Researcher: A methionine on a helix, with greasy neighbours and arginines nearby, marks the site on our target, a CBS domain-containing protein from Actinomycetota. The binder is a nanobody.

Target: MPLVSDVMTRSLLTISAEAKLGEAAQRMEERGVGAVVVLEGERVAAILTERDVLKAVAAGQDGSALITDWMTRHPDTIEPTDTTDHAAALMIHGGFRHLPVVEEGRVVGILSIRDLMRVALEDRAPRGV

Starting binder: QVQLQESGGGLVQPGGSLRLSCAASGFTVRTSFMSWVRQAPGEGREWVSSIIGDSGDIYYADSVKGRFTIARDNVKNTLYLLMDSLKSDDTAVYYCARLEFPALDTSWGQGTQVTVSS

Structure prediction before any mutation:
């Protein structure tokens, strides 16, 4: 079973808690990622996802909305030495698609459900041709 | 028993379209984590798209985003991949897969060949 460290993205997108929704959405789009991490120092304070942006827009908000009103504070996290099936269980049962990866209180990466799908399916598919 | 049967592959010109089907039995597509995976000659397997169980959330690989559409027909218990704007790089055997949680075990079909050639 692969470890979280084998699958996680180490180059993660971070944003200030004072940022607005439009900035967050723009940076997600530019980087091609579905989540940004809000830090306090080097610690994970919150996560904001594309889904949160969609919820805000559906509620009538625009790019001037504050991310603090839509971000998830104290998100569940996982360690780089945890297994990918533990990460999958957390995401599926918790209904979220991204997990900050934390080692000794410091964010070291992010894991997405897309990363898990890729690892599970690309490593286990029958070989064709 | 769990079975996945792909169909709809074939030879198509660049810019053309195909619809792949995956008939499933032994489990319910609506509540399963279903995926398309492809393998080009001499290459590793590449994840293409997934649709997630009850939520119906859909994901695409960057290489196919905007060109391919995953769908399902829960009455017929069938998964689809609608492929538009096909390129030679899309030439591969396409597999339908079911991913089981939390162990991430997979069940696979036999594959269907898609060939994009001028």
């Amino acid at each position: 079973m692969p470890l979280v460290s084998d699958v996680m993205t180490r180059s993660l997108l971070t944003i200030s808690a004072e940022a607005k929704l439009g900035e967050a959405a723009q940076r997600m789009e530019e980087r091609g990622v579905g989540a940004v991490v809000v830090l306090e120092g080097e610690r994970v304070a919150a996560i904001l996802t594309e889904r949160d942006v969609l919820k805000a827009v559906a509620a009538g908000q625009d790019g001037s909305a504050l991310i603090t009103d839509w971000m998830t504070r104290h998100p569940d996290t996982i360690e780089p030495t945890d297994t990918t099936d533990h990460a999958a269980a957390l995401m599926i049962h918790g209904g979220f698609r991204h997990l900050p990866v934390v080692e000794e209180g410091r964010v070291v990466g992010i894991l997405s459900i897309r990363d898990l799908m890729r690892v599970a399916l690309e490593d286990r598919a029958p070989r064709g041709v | 028993q769990v079975q996945l049967q792909e169909s709809g592959g074939g030879l198509v010109q660049p810019g053309g379209s195909l619809r792949l089907s995956c008939a499933a039995s032994g489990f319910t597509v609506r509540t399963s984590f279903m995926s398309w995976v492809r393998q080009a000659p001499g290459e590793g397997r590449e994840w293409v798209s997934s649709i997630i169980g009850d939520s119906g959330d859909i994901y695409y690989a960057d290489s196919v985003k905007g060109r391919f559409t995953i769908a399902r027909d829960n009455v017929k218990n069938t998964l689809y991949l609608l492929m538009d704007s096909l390129k030679s790089d899309d030439t591969a055997v396409y597999y339908c897969a079911r991913l089981e949680f939390p162990a991430l075990d997979t069940s696979w079909g036999q594959g269907t060949q898609v060939t994009v050639s001028s």

Modeller: The structures and binding outcomes here are all computed, with no measured affinities behind them. Numbering is sequential along each chain, not by an antibody scheme. Each mutation alters the template, meaning the best binder so far. Initially, the binder's CDR2 and framework cover that methionine, target Met117, while CDR3 reaches target Ala88 and Ile92.

Researcher: Might mutating tyrosine 59 to asparagine, in CDR2, be expected to weaken binding?

Modeller: Yes, poorer binding is expected. Tyr59 hydrogen-bonds to target Arg97 and lies against Ile113, Arg114 and Met117. The variant has no reliable pose, but asparagine is probably too small to cover that surface.

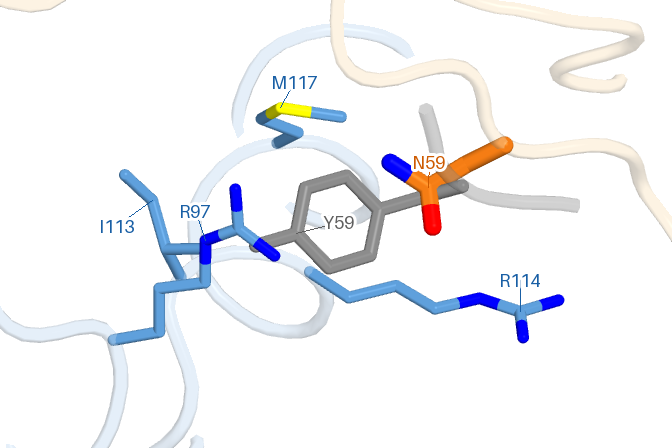
Tyrosine 59 (old side chain, gray) to asparagine (new, orange), with target Arg97, Ile113, Arg114 and Met117 (blue). Only one of the repeated predictions is pictured each time, with dashes for its possible hydrogen bonds; a bond that most other predictions lack is treated as absent in the text.

Researcher: True or false: serine 50 to leucine, also in CDR2, would favor binding.

Modeller: False; it is predicted to disfavor binding. Ser50 rests against target Met117. The leucine variant cannot be placed with confidence, leaving the cause unclear.

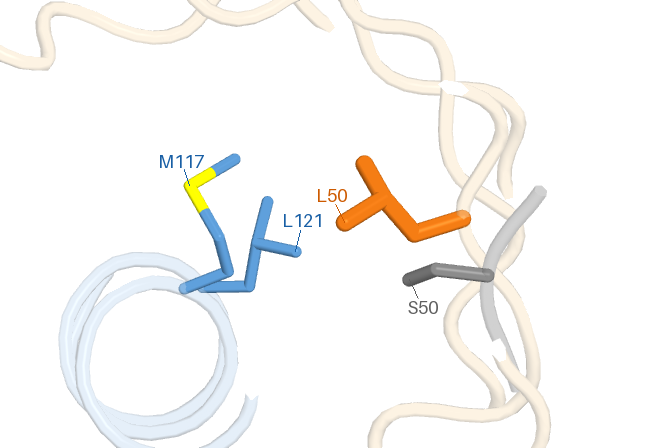
Serine 50 to leucine, with target Met117 and Leu121.

Researcher: Predict the consequence of serine 50 to phenylalanine.

Modeller: Probably little change in predicted engagement. The ring keeps target Met117 and adds Ile113, but binder Tyr59 leaves Met117 and binder Asp62 loses its salt bridge to target Arg114. These may cancel, and size alone cannot explain leucine's result.

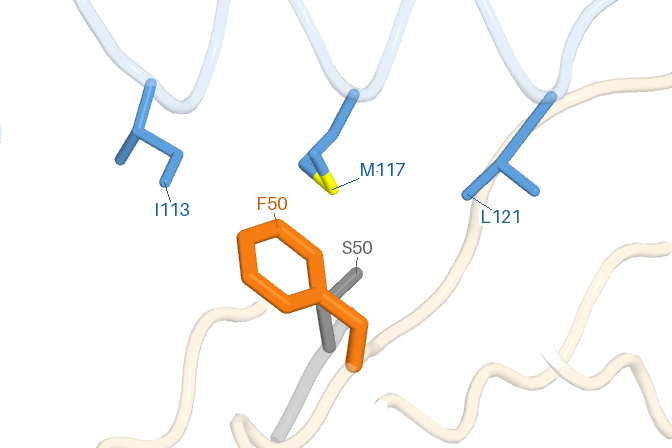
Serine 50 to phenylalanine, with target Ile113, Met117 and Leu121.

Researcher: Comment on whether serine 50 to arginine favors or disfavors binding.

Modeller: It is predicted to do neither. The binder adopts another pose, with arginine meeting target Gly60 and hydrogen-bonding to the backbone of Val57 and Gln61. That says little about the original site, and Ser50 stays.

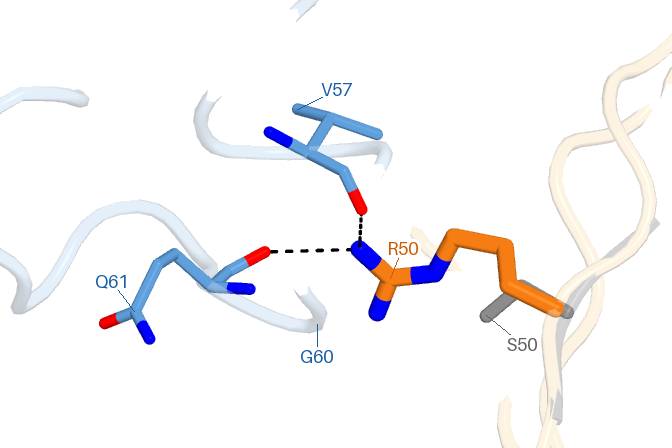
Serine 50 to arginine, with the old binder laid onto the new pose beside target Val57, Gly60 and Gln61.

Researcher: Might alanine 97 to isoleucine, at the base of CDR3, make binding poorer?

Modeller: Yes, far poorer binding is expected. Ala97 only grazes target Leu121, and no dependable pose emerges with isoleucine. There may be no room for a branched side chain.

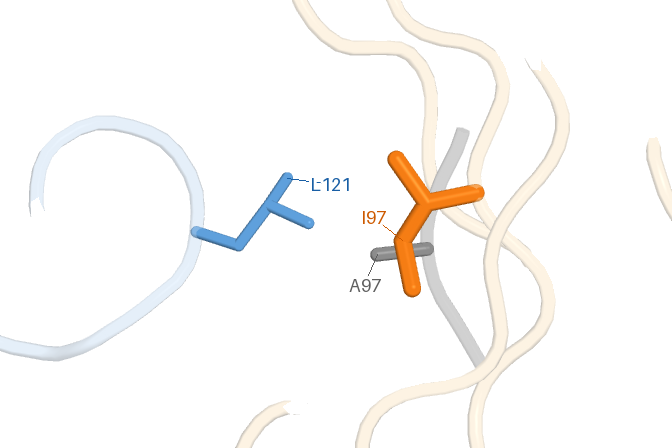
Alanine 97 to isoleucine, with target Leu121.

Researcher: True or false: phenylalanine 101 to tyrosine, in CDR3, would favor binding.

Modeller: False; predicted binding weakens. Phe101 sits against target Ala88 and Ile92. The variant's placement is uncertain, but a hydroxyl could be costly to bury on this nonpolar patch.

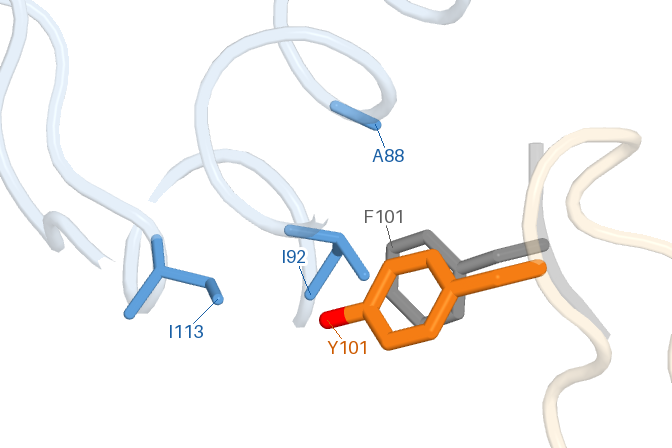
Phenylalanine 101 to tyrosine, laid onto the earlier pose beside target Ala88, Ile92 and Ile113.

Researcher: Predict the effect of threonine 106 to isoleucine, further along CDR3.

Modeller: Engagement is expected to stay similar. Thr106 skims target Ala120 and Leu121, whereas isoleucine presses on Leu121 and Arg124, and binder Leu104 gains target Asp85. The added contacts bring no evident advantage, so threonine stays.

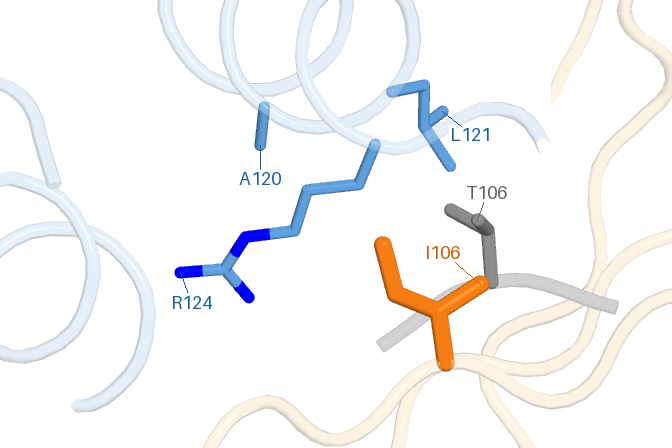
Threonine 106 to isoleucine, with target Ala120, Leu121 and Arg124.

Researcher: Does serine 55 to threonine, in CDR2, favor or disfavor binding?

Modeller: Neither, by prediction. Neither residue touches the target steadily here. Binder Asp57 loses its salt bridge to target Arg51, apparently at little cost.

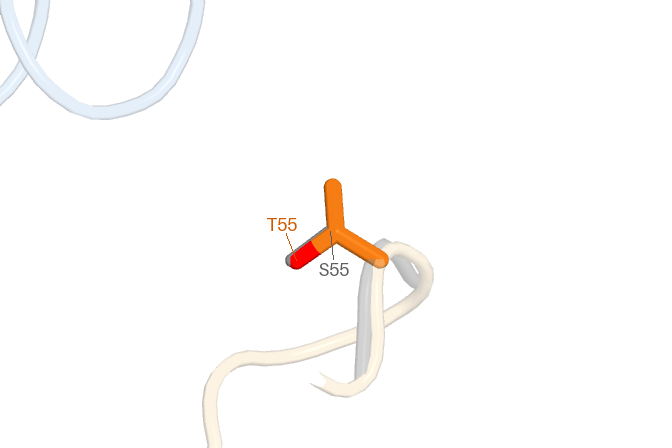
Serine 55 to threonine, with the old binder laid onto the new pose and no target residue close enough to draw.

Researcher: Might the threonine 106 to tyrosine variant bind more poorly?

Modeller: Yes, poorer binding is expected. Threonine's light touch on target Ala120 and Leu121 gives way to an unresolved pose, so contacts cannot explain the decline.

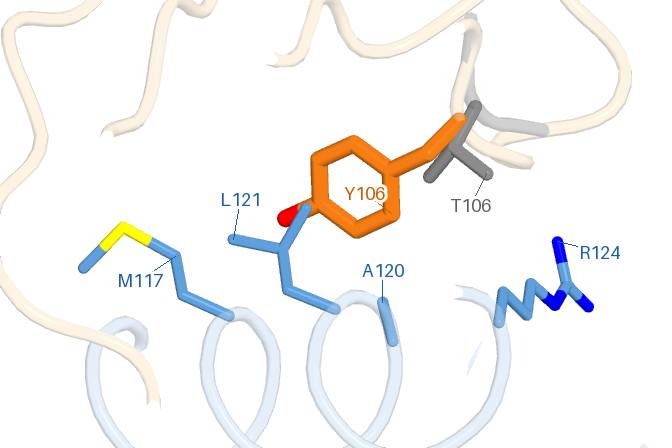
Threonine 106 to tyrosine, laid onto the earlier pose beside target Met117, Ala120, Leu121 and Arg124.

Researcher: True or false: isoleucine 52 to leucine, in CDR2, would favor binding.

Modeller: True, as predicted. Ile52 only brushes target Ile113, while leucine settles against both Ile113 and Met117. Binder Phe101 also gains Ile113, though binder Tyr59 no longer rests on target Arg97. Branching further from the backbone probably fits this hydrophobic surface better. This variant becomes the template.

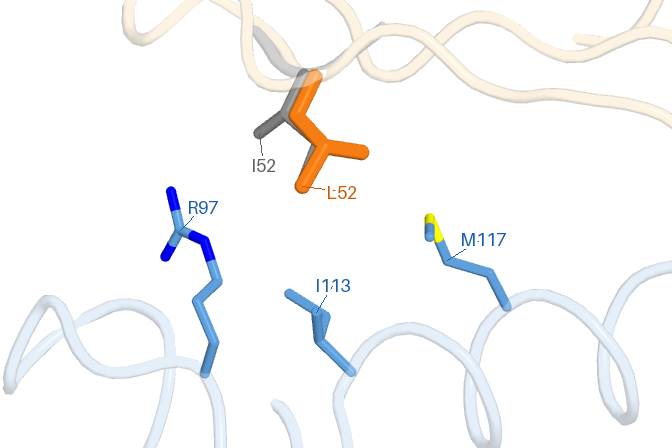
Isoleucine 52 to leucine, with target Arg97, Ile113 and Met117.

Researcher: Predict the consequence of aspartate 57 to tryptophan, in the same loop.

Modeller: Weaker engagement is predicted. Asp57 forms salt bridges with target Arg51 and Arg97, whereas tryptophan merely leans on Arg97. A negative charge seems to suit these arginines better than an aromatic ring.

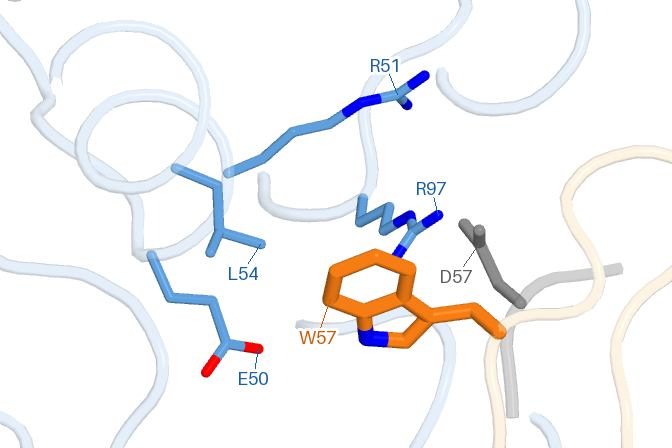
Aspartate 57 to tryptophan, with target Glu50, Arg51, Leu54 and Arg97.

Researcher: Comment on whether alanine 103 to serine, in CDR3, favors or disfavors binding.

Modeller: It favors predicted binding and joins Leu52 in the template. Alanine scarcely reaches target Asp85 and Arg124, and serine makes no steady contact, so the contacts do not explain the gain.

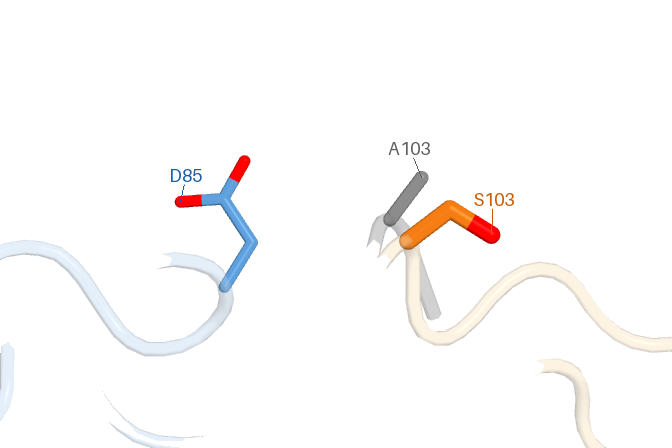
Alanine 103 to serine, with target Asp85.

Researcher: Might serine 35 to arginine, in CDR1, be expected to weaken binding?

Modeller: Yes, weaker binding is expected. Ser35 lightly touches target Leu121. With arginine the pose changes, giving hydrogen bonds to the backbone of target Val57, Gly60 and Gln61. A long, charged side chain may fit poorly beside Leu121.

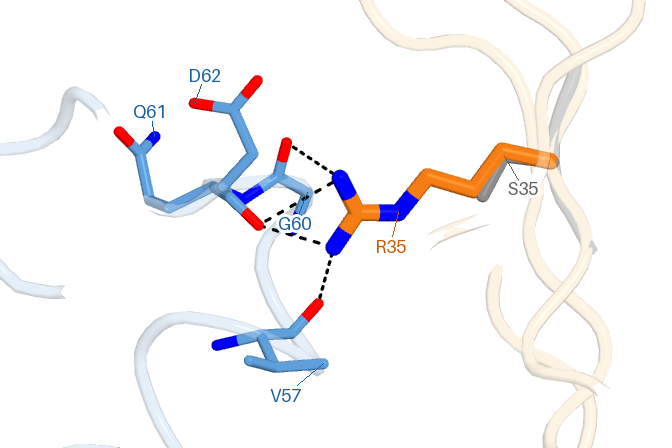
Serine 35 to arginine, with the old binder laid onto the new pose beside target Val57, Gly60, Gln61 and Asp62.

Researcher: True or false: phenylalanine 33 to asparagine, also in CDR1, would favor binding.

Modeller: True; predicted binding improves, and the template takes Asn33. Phe33 lies against target Ile92, while asparagine has no steady partner. Elsewhere, binder Ser35 takes over from Val37 against target Leu121, and binder Gln39 and Arg45 gain hydrogen bonds to the backbone of target Gly128 and Glu122, respectively. Removing the ring may let the binder seat itself better.

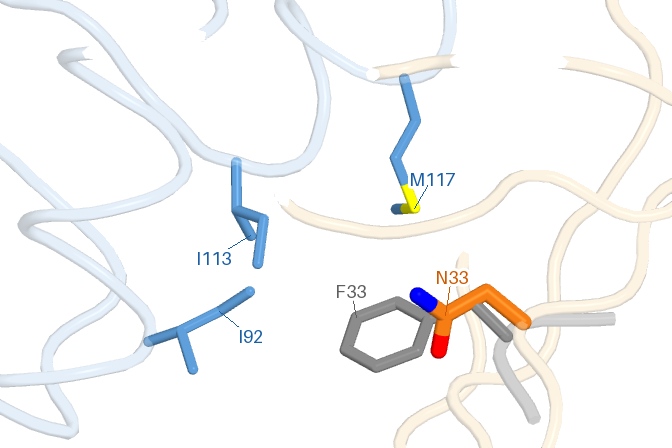
Phenylalanine 33 to asparagine, with target Ile92, Ile113 and Met117.

Researcher: Predict what serine 103 to aspartate does to engagement.

Modeller: Little change is expected. Serine now grazes target Met1, Asp85 and Arg124. Aspartate brings a like charge near Asp85, and binder Arg45 loses its hydrogen bond to the backbone of target Ala125. Water may soften the repulsion. Ser103 stays.

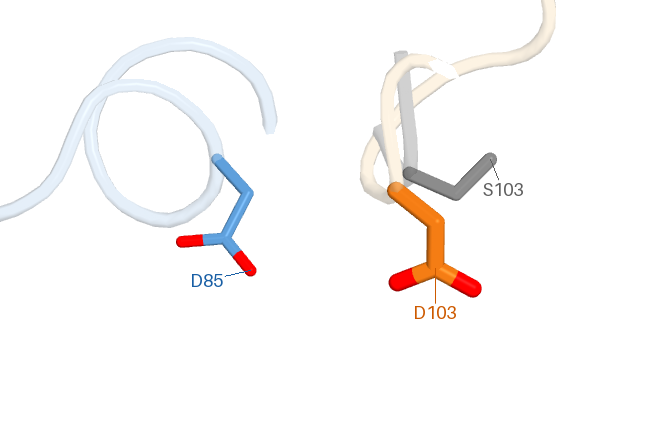
Serine 103 to aspartate, with target Asp85.

Researcher: Does proline 102 to valine, in CDR3, favor or disfavor binding?

Modeller: It strongly disfavors predicted binding. Pro102 nestles against target Ala88 and Ala89, whereas valine only brushes Asp85. Binder Leu99, Phe101 and Leu104 lose target Met117, Ala88 and Thr84, respectively, although Leu104 gains target Arg124. Proline's rigid ring probably holds the loop in shape.

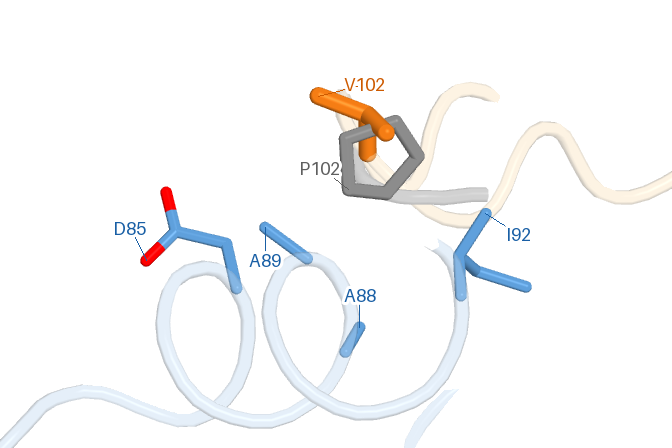
Proline 102 to valine, with target Asp85, Ala88, Ala89 and Ile92.

Researcher: Might the tyrosine 59 to proline variant bind more poorly?

Modeller: Yes, far poorer binding is expected. Tyr59 covers target Arg114 and Met117, and proline keeps only Arg114. Binder Asp62 loses its salt bridge to that arginine, and binder Phe101 leaves target Ala88. Like asparagine, proline lacks the broad aromatic face, and it may also distort the strand.

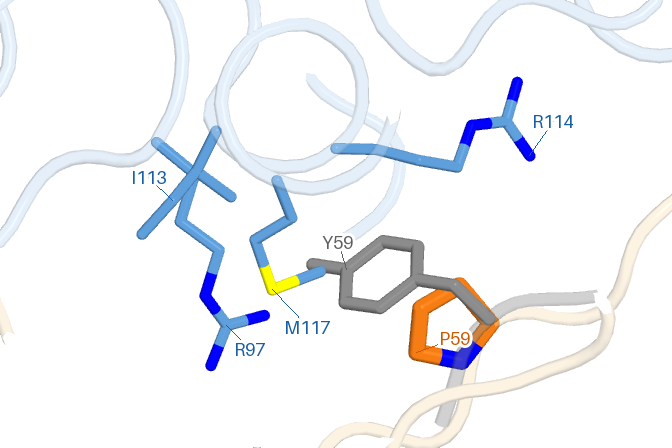
Tyrosine 59 to proline, with target Arg97, Ile113, Arg114 and Met117.

Researcher: True or false: on the present template, threonine 106 to tyrosine would favor binding.

Modeller: False; predicted binding is about the same, so Thr106 stays. Threonine now rests on target Arg124. Tyrosine adds target Leu121, Ala125 and Pro126, plus hydrogen bonds to the backbone of Arg124 and Arg127. Binder Val37 regains Leu121 and binder Arg45 changes partners, but binder Ser35 and Gln39 lose their contacts, perhaps offsetting the gains. Since this mutation weakens predicted binding on the starting design, its effect appears to depend on context.

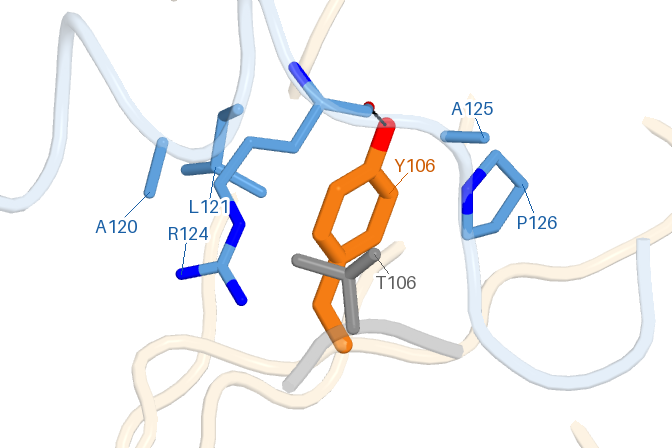
Threonine 106 to tyrosine, with target Ala120, Leu121, Arg124, Ala125 and Pro126.

Researcher: Which design is best overall?

Modeller: The one combining isoleucine 52 to leucine, alanine 103 to serine and phenylalanine 33 to asparagine. It is predicted to bind far better than the start, with moderate confidence in its interface.

Final binder: QVQLQESGGGLVQPGGSLRLSCAASGFTVRTSNMSWVRQAPGEGREWVSSILGDSGDIYYADSVKGRFTIARDNVKNTLYLLMDSLKSDDTAVYYCARLEFPSLDTSWGQGTQVTVSS

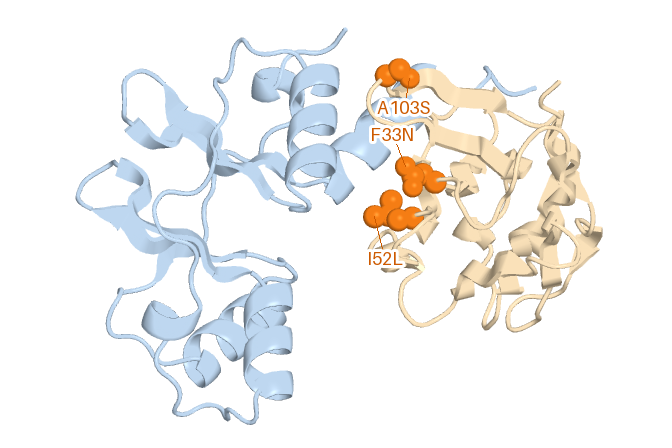
The final complex, with the target pale blue, the binder pale orange and side chains differing from the start as orange spheres.

Researcher: What does this target want from a binder?

Modeller: The predictions favor nonpolar cover for target Ile113, Met117 and Leu121, supplied by binder Leu52, Tyr59, Leu99, Phe101 and Trp108, with Phe101 and the rigid Pro102 against the helix bearing target Ala88. Around that core they favor acids facing arginines: binder Asp57 with target Arg51 and Arg97, and binder Asp62 with target Arg114. The framework's Trp47 and Arg45 add contacts, though no variant tests them.

In the binder, the predictions also prefer asparagine to phenylalanine at 33 and a small polar residue at 103. They argue against losing the aromatic ring at 59, the proline at 102 or the charge at 57, and against arginine at 35, leucine at 50, isoleucine at 97 and tyrosine at 101. Extra contacts alone, as at 106, do not ensure better predicted binding.